The target is deoxyribose-phosphate aldolase.

Target sequence: MISPQELASKIDLTLLKPNARREDIRKLCENAVKYGFYAVCVNPCHVKFVSELLKDAGVKVCTVIGFPLGANTVETKVFEARQAVENGADEIDVVANIGAIKDGDFEYIENEIRKIVAEVKELKPNTIVKVIIETAYLTDEEKVKVCKALIKAGADFVKTSTGFAEKGATIEDVKLLKEAGEGKLKVKAAGGIRTLEFAVELLKAGADRLGASRGVEIVEEAIKRV

Starting binder sequence: DEDEEEEALEEFLEDLIRVFKNFLFQLKFFEEALEEAASSGDDDDDPEEIFEEMLRRLEYIFLNFLFKLKSAFKDFLNQ

Folding the sequences together gives this model.
Amino acid sequence: MISPQELASKIDLTLLKPNARREDIRKLCENAVKYGFYAVCVNPCHVKFVSELLKDAGVKVCTVIGFPLGANTVETKVFEARQAVENGADEIDVVANIGAIKDGDFEYIENEIRKIVAEVKELKPNTIVKVIIETAYLTDEEKVKVCKALIKAGADFVKTSTGFAEKGATIEDVKLLKEAGEGKLKVKAAGGIRTLEFAVELLKAGADRLGASRGVEIVEEAIKRV
Amino acid sequence: DEDEEEEALEEFLEDLIRVFKNFLFQLKFFEEALEEAASSGDDDDDPEEIFEEMLRRLEYIFLNFLFKLKSAFKDFLNQ
Repeated sequence: MISPQELASKIDLTLLKPNARREDIRKLCENAVKYGFYAVCVNPCHVKFVSELLKDAGVKVCTVIGFPLGANTVETKVFEARQAVENGADEIDVVANIGAIKDGDFEYIENEIRKIVAEVKELKPNTIVKVIIETAYLTDEEKVKVCKALIKAGADFVKTSTGFAEKGATIEDVKLLKEAGEGKLKVKAAGGIRTLEFAVELLKAGADRLGASRGVEIVEEAIKRV
Repeated sequence: DEDEEEEALEEFLEDLIRVFKNFLFQLKFFEEALEEAASSGDDDDDPEEIFEEMLRRLEYIFLNFLFKLKSAFKDFLNQ
């Protein structure tokens, strides 16, 4: 059974509600340090504040790009990503152009993500780029093909969901994405991860990271079981 | 390969520093929780339950430190 500490080390503690106040963001950061979560994940306007709060705390800063629709132009996503890294983000979760995926235009996806990867890694080579594909809208064939484009583009992770669609992560999608990544993509599962049992099942299925707004409750449940 | 070994050692030392900084950061939060508990003085609180909660928090801090320390060594040895 996974320890509470190892579990926390695989979770990005998330607050992406549009009505989040600075007080809510401060509490998120305090909890991330308290439990040893891998990262916090916040909207871009909070990145600089969070980076300052978490300086030397051993917790990474993650933000979202083109979130949640993925419908921004490539140039806008590139600018948003660069600005986020300049403001202190260690990791960025970019929503791919979902419409382009549905059109079967995987060259568009490859170009979009390659430009973002190139921009942020030129600025900070250790920046982690995760690409949200919103599995709820995709067929299994589309999930596999987009992973191939992400590999070519140099993405570090594929991520299942924004959390804003009707469905979030599933065990089946994590398994499919892990295999489609061919050992060259890590997998982040997100959306609807509310219980310890589900979190553990996603990790067993191959998720390398979890995105969860209920990360504290999940880790507290694990602590009580020890 | 001398450059690769030097980079691996520098990364390892940076990881160790981060692990110790995180540990110290968590001890500061613990100190603040102790001060709050002592100054609160709420007569509805069970002192033994508060004491046990503080011990559990301290144990978590040490377990987290050991986990992260072990992880840093594991990463270095795999290079």

All the structures and effects described here are computed predictions, judged at the binding interface rather than measured.

What does Tyr60His, in the binder's second helix, do to the starting design?

Prediction: The mutation is expected to hurt badly. Tyr60 lies against the target's Gln5, Tyr35 and Ile223 and makes a hydrogen bond to the backbone of Tyr35, linking parts of the target that are far apart in sequence. With histidine, the binder cannot be placed reliably, so there are no new contacts to inspect. The smaller, more polar ring may cover this patch less well, at a cost the starting design cannot absorb. The starting design remains the running best.

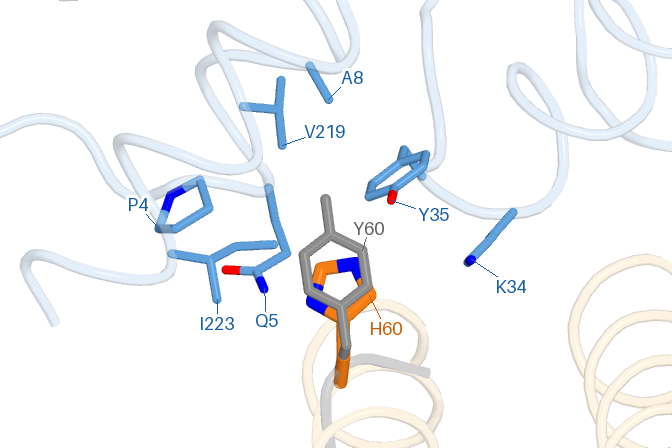
Tyr60His overlaid on the earlier design's pose near the target's Gln5, Tyr35 and Ile223, with the old side chain in gray, the new one in orange and target residues in blue. In every panel, a dashed line is a polar contact in that particular model; a bond that most other predictions lack is treated as absent in the text.

How does Asn22Asp fare in the binder's first helix?

Prediction: It underperforms the running best in silico by a wide margin. Asn22 forms a hydrogen bond with the backbone of Ala57, in a target loop, and the variant yields no trustworthy pose. Aspartate has almost the same shape as asparagine, which points to chemistry as the cause. It probably sits poorly because it brings a negative charge toward backbone oxygens and the target's nearby Asp56. Asn22 stays.

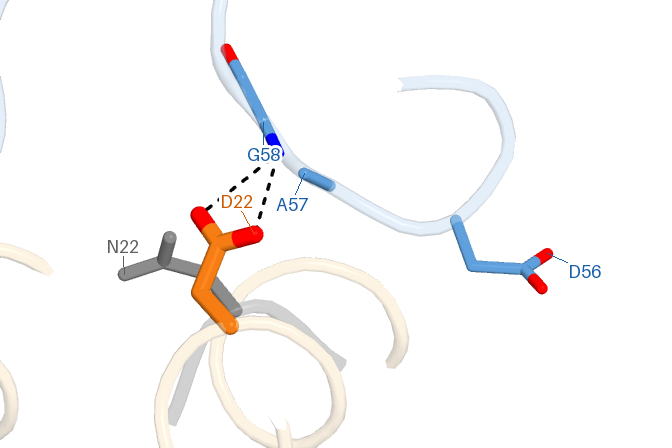
Asn22Asp beside the target's Asp56, Ala57 and Gly58.

Does Ser40Gly, further along the first helix, change anything?

Prediction: The design is expected to do about as well as before. Neither serine nor glycine makes a lasting contact with the target from this position. Glycine generally makes a helix more flexible, but any such effect fails to show at the interface, and the mutation is not kept.

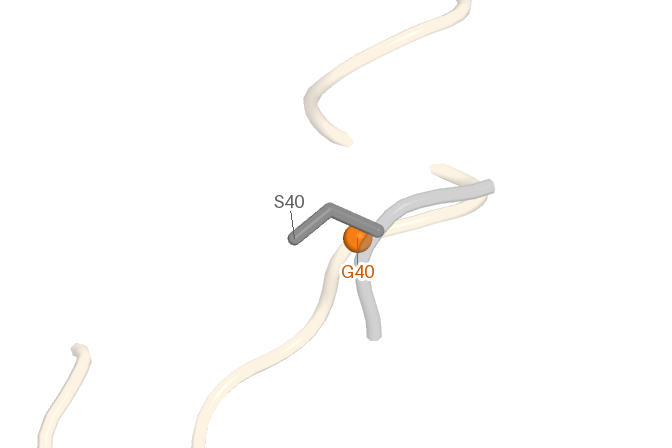
Ser40Gly, with no target residue near enough to be drawn.

What happens with Tyr60Asp in the second helix?

Prediction: A large loss is expected. As with histidine, no dependable pose emerges to replace the one in which the binder's tyrosine rests on the target's Gln5, Tyr35 and Ile223. Aspartate removes the ring altogether and offers a short, charged side chain to a partly hydrophobic patch. Burying a charge without a partner is costly, which plausibly adds to the loss of packing. The running best keeps its tyrosine.

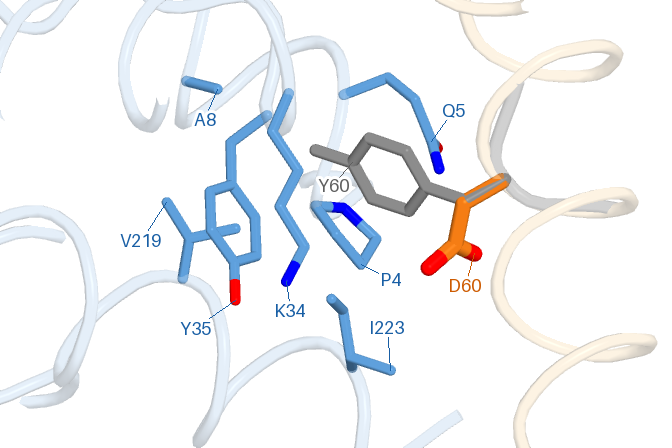
Tyr60Asp overlaid on the earlier design's pose, with the target's Gln5, Tyr35 and Ile223 among the surrounding residues.

What comes of Arg18Thr/Asn22Gln/Lys68Arg, which alters both helices?

Prediction: Together, these mutations outperform the running best in silico. The binder's Arg18 sat near the target's Lys60, one positive charge beside another, whereas Thr18 is neutral and only grazes the target's Gly58. Gln22, a carbon longer than asparagine, keeps the hydrogen bond to the backbone of the target's Ala57, adds one to the backbone of Gly58 and rests against Ala57. At binder position 68, lysine just brushed the target's Gly36, while arginine forms a hydrogen bond with the Gly58 backbone. The binder's Tyr60 also picks up the target's Val219.

Less repulsion and a better hold on the loop's exposed backbone are both plausible reasons, but the credit cannot be assigned to any one mutation. All three go into the new running best.

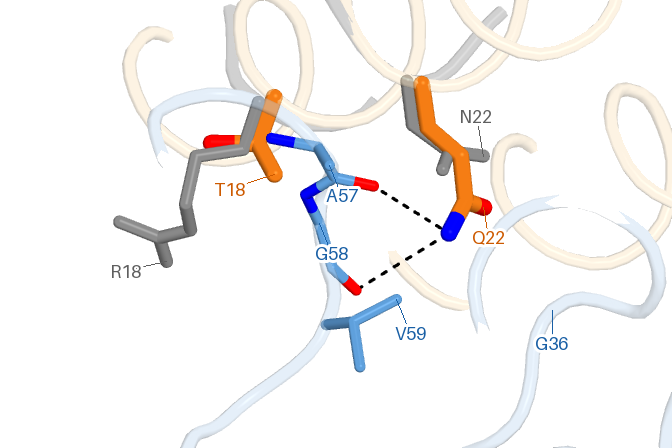
Asn22Gln and Arg18Thr alongside the target's Gly36, Ala57, Gly58 and Val59.

And if that first-helix glutamine is replaced, as in Gln22Leu?

Prediction: The variant comes out roughly level in silico. Leucine cannot form side-chain hydrogen bonds, so the links to the target's Ala57 and Gly58 disappear, and it leans on the target's Val33 instead. The binder's Thr18 settles against Gly58, and its Arg68 switches from the backbone of Gly58 to that of Gly36. Hydrophobic packing seems to compensate for the lost bonds, which suggests that the trouble with aspartate here was its charge. The running best retains Gln22.

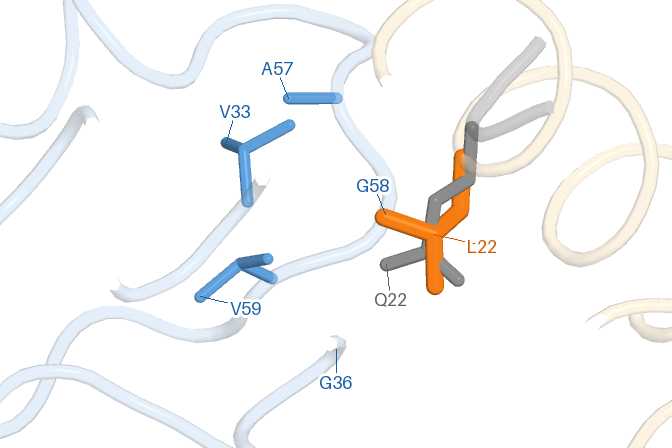
Gln22Leu near the target's Val33, Ala57 and Gly58.

How does the design respond to Phe29Ile in the first helix?

Prediction: This mutation is expected to help. Phe29 lay across the target's Glu30 and Val33, while isoleucine keeps the Val33 contact and lets go of Glu30. The contacts alone do not explain the gain. One possibility is that a compact, branched side chain fits against this target helix more comfortably than a broad ring does. Ile29 joins the running best.

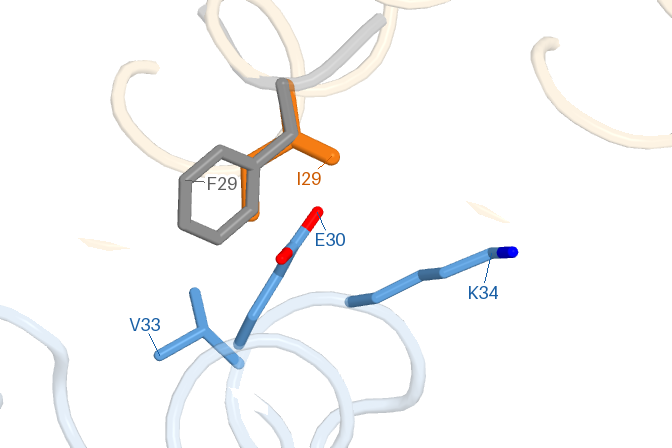
Phe29Ile facing the target's Glu30, Val33 and Lys34.

What is the effect of Lys21Asn/Ile29Met/Arg68Leu, spread across both helices?

Prediction: In silico, the combination underperforms severely. The binder's Lys21 had a salt bridge with the target's Asp56, which the shorter, neutral asparagine hardly reaches. Met29 touches the target's Glu30 as well as Val33. Leu68 gives up arginine's hydrogen bond to the Gly58 backbone and finds no stable contact in its place. Elsewhere, the binder's Arg57 comes to rest on the target's Lys34, and its Tyr60 loses Val219.

Losing two polar links to the same target loop could be responsible, as could a poorer fit at binder position 29. This trial cannot separate them, and none of the mutations is carried forward.

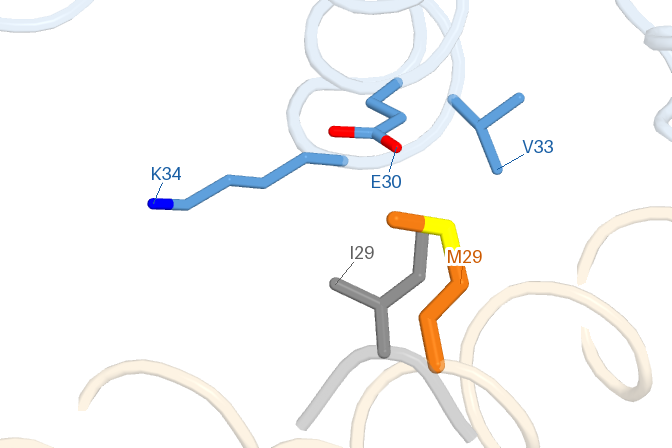
Ile29Met beside the target's Glu30, Val33 and Lys34.

Where does Phe25Met, in the first helix, leave the design?

Prediction: The methionine variant outperforms the running best in silico. Phe25 packed against the target's Val33 and Ala57, and methionine keeps both while also reaching Asp56. Its flexible, hydrophobic chain may follow the surface between the target's helix and loop more closely than a rigid ring can. The gain comes even though the binder's Gln22 loses its packing against Ala57 and its hydrogen bond to Gly58. Met25 becomes part of the running best.

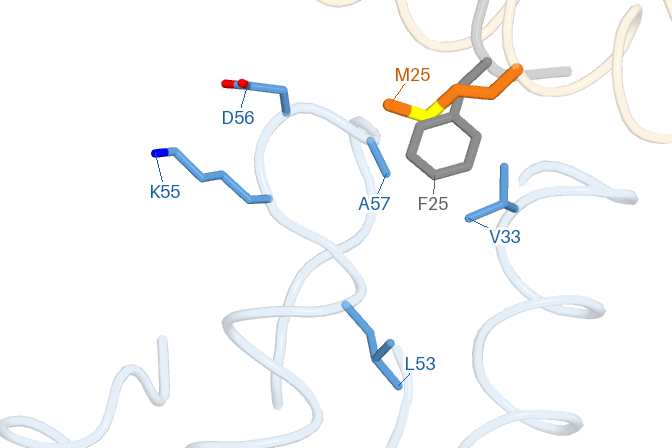
Phe25Met among the target's Val33, Asp56 and Ala57.

What about Leu63Lys, in the second helix?

Prediction: It is expected to make little difference. Leucine and lysine both lie against the target's Gln5. The carbon stretch of lysine can probably stand in for leucine while its charged tip stays in water, as often happens at the rim of an interface. Leu63 is retained.

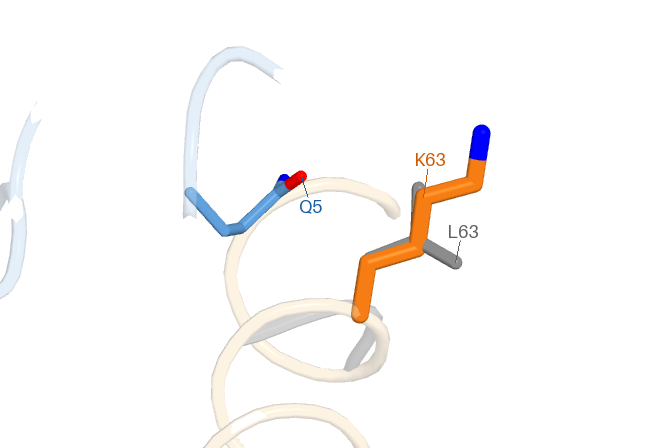
Leu63Lys next to the target's Gln5.

How does Arg57Leu, also in the second helix, compare?

Prediction: The variant and the running best are about even in silico. The binder's Arg57 puts a positive charge close to the target's Lys34, and leucine removes that pairing and packs against the lysine. This looks like a sensible repair, yet it brings no clear benefit. The repulsion may be mild, since long, exposed side chains can turn their charges apart. Arg57 stays.

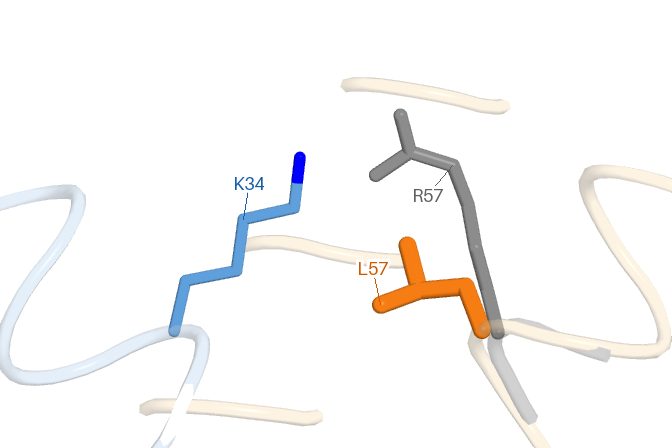
Arg57Leu beside the target's Lys34.

What does Lys21Asn do on its own in the first helix?

Prediction: No appreciable change is expected. The salt bridge and packing with the target's Asp56 again give way to a glancing touch, but the design holds up. Exposed salt bridges often contribute little, because water satisfies both charges nearly as well. This shifts suspicion for the earlier loss toward Ile29Met, Arg68Leu or the combination, although the binder has gained Met25 since then. The running best keeps Lys21.

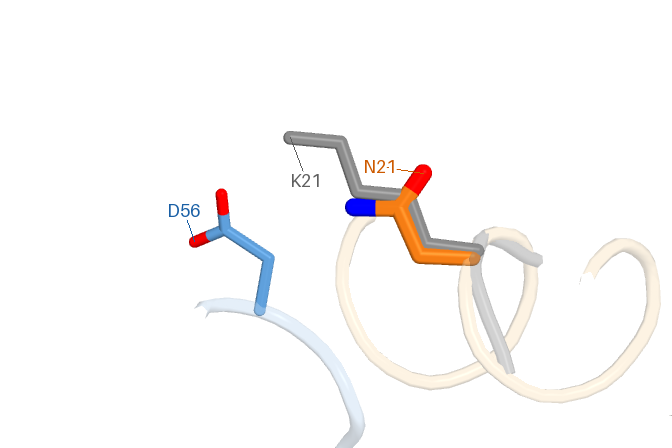
Lys21Asn near the target's Asp56.

What results from Asp3Glu/Arg57Leu/Tyr60His, with one mutation in the first helix and two in the second?

Prediction: The trio is expected neither to help nor to hurt much. Binder position 3 stays clear of the target, and Leu57 again rests on the target's Lys34. His60 preserves tyrosine's packing against the target's Pro4, Gln5, Tyr35 and Ile223, along with the hydrogen bond to the Tyr35 backbone. It loses Val219 but adds a hydrogen bond to Gln5. The binder's Gln22, Ile29 and Arg56 also gain packing on the target's Ala57, Glu30 and Ile223, respectively.

Histidine can therefore occupy this site, despite its heavy cost in the starting design. The mutations adopted since then may hold the binder in place well enough to tolerate a smaller ring, or the accompanying mutations may compensate. The running best is unchanged.

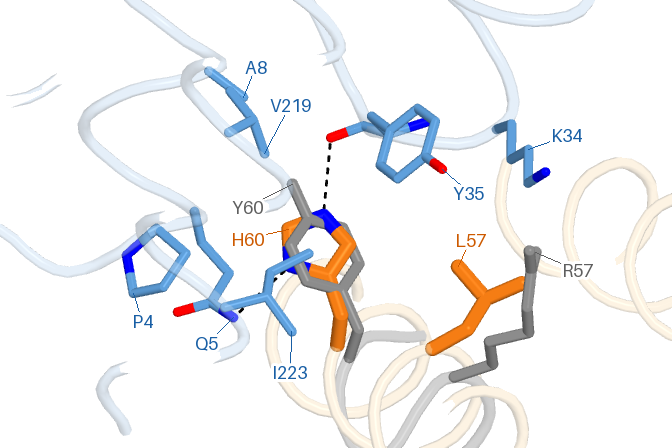
Tyr60His and Arg57Leu with target residues including Pro4, Gln5, Lys34, Tyr35 and Ile223.

How does Lys21Glu/Tyr60Arg/Leu63Lys turn out, with changes in both helices?

Prediction: This set is expected to hurt a great deal. No reliable pose is found, so the explanation rests on the old contacts. The binder's Glu21 would put a negative charge where lysine paired with the target's Asp56. Its Arg60 would bring a flexible, charged chain to the patch around the target's Tyr35, Val219 and Ile223. Leu63Lys made little difference alone, so the other two are the likelier causes, though neither is isolated. All three are dropped.

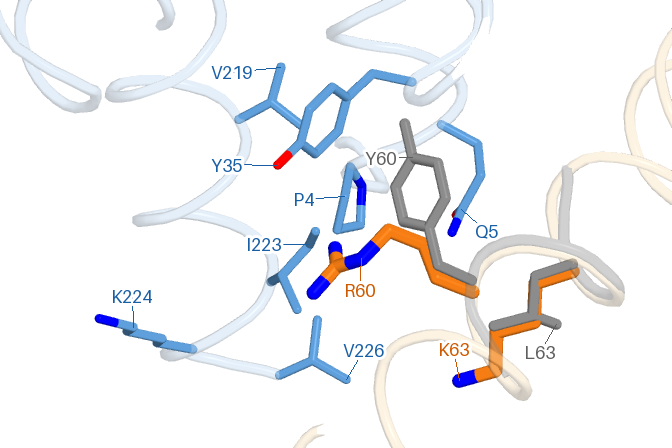
Tyr60Arg and Leu63Lys overlaid on the earlier design's pose near the target's Pro4, Gln5, Tyr35, Val219 and Ile223.

What follows from Lys21Arg/Met25Gly/Asn64Leu, again involving both helices?

Prediction: The variant underperforms heavily in silico. The binder's Arg21 keeps a positive charge but only skims the target's Asp56. Gly25 has no side chain, so methionine's contacts with the target's Val33, Asp56 and Ala57 vanish. Leu64 packs against the target's Gln5 and Gly36, which asparagine only brushed. The binder's Gln26, Ile29 and Tyr60 also lose packing on the target's Val33, Lys34 and Pro4, respectively.

Met25Gly is the natural suspect, since it leaves a gap and may loosen the helix, but it was not tried alone. The running best stands.

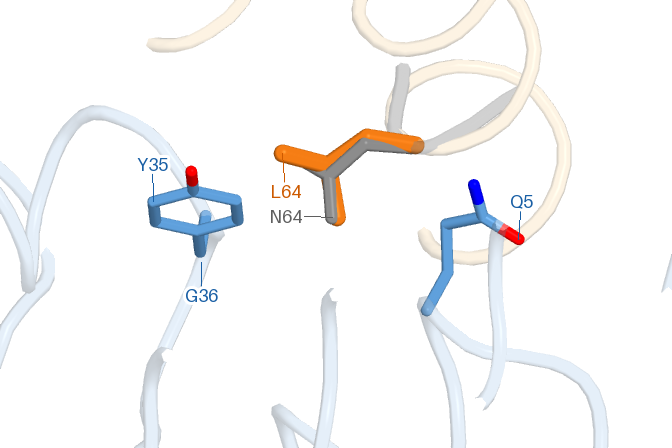
Asn64Leu beside the target's Gln5, Tyr35 and Gly36.

The best design overall carries Arg18Thr/Asn22Gln/Phe25Met/Phe29Ile/Lys68Arg. It far outperforms the starting design in silico, and its interface is predicted with confidence.

Final binder sequence: DEDEEEEALEEFLEDLITVFKQFLMQLKIFEEALEEAASSGDDDDDPEEIFEEMLRRLEYIFLNFLFRLKSAFKDFLNQ

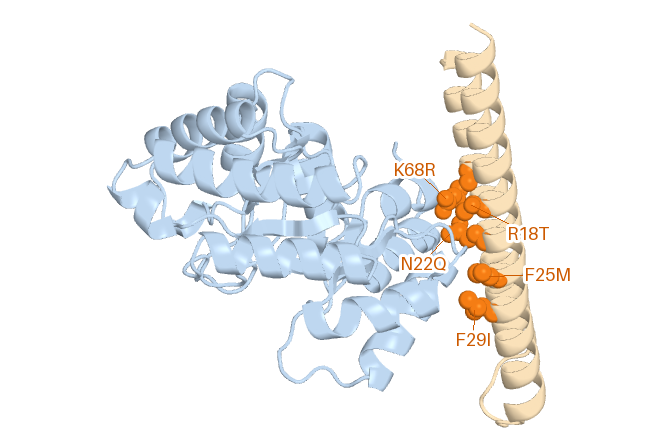
The whole final complex, with the target in pale blue, the binder in pale orange and the side chains that differ from the start as orange spheres.

For the binder's first helix, the predictions favor medium-sized hydrophobic side chains around the target's Val33. Methionine at position 25 and isoleucine at 29 are each preferred to phenylalanine. Between them, the binder's Gln26 forms hydrogen bonds with the backbone of the target's Val33 and Lys34. Position 22 suits a neutral residue, either glutamine bonding to the target's Ala57 backbone or leucine packing on Val33. Threonine at binder position 18 and arginine at 68, near the target's Gly58, belong to the favored design, though their individual contributions are unknown.

On the second helix, the predictions favor an aromatic ring at position 60, against the target's Pro4, Gln5, Tyr35, Val219 and Ile223. Tyrosine is the safer choice, with histidine tolerated only in a later combination. The binder's Phe67 covers the target's Gln5, Glu6 and Ser9, but was never varied. Binder positions 57 and 63 are more forgiving, and the salt bridge from position 21 appears dispensable.

The predictions argue against aspartate at binder position 22 or 60. On the weaker evidence of combined mutations, they also discourage glutamate at 21, glycine at 25, arginine at 60, and methionine at 29 together with leucine at 68.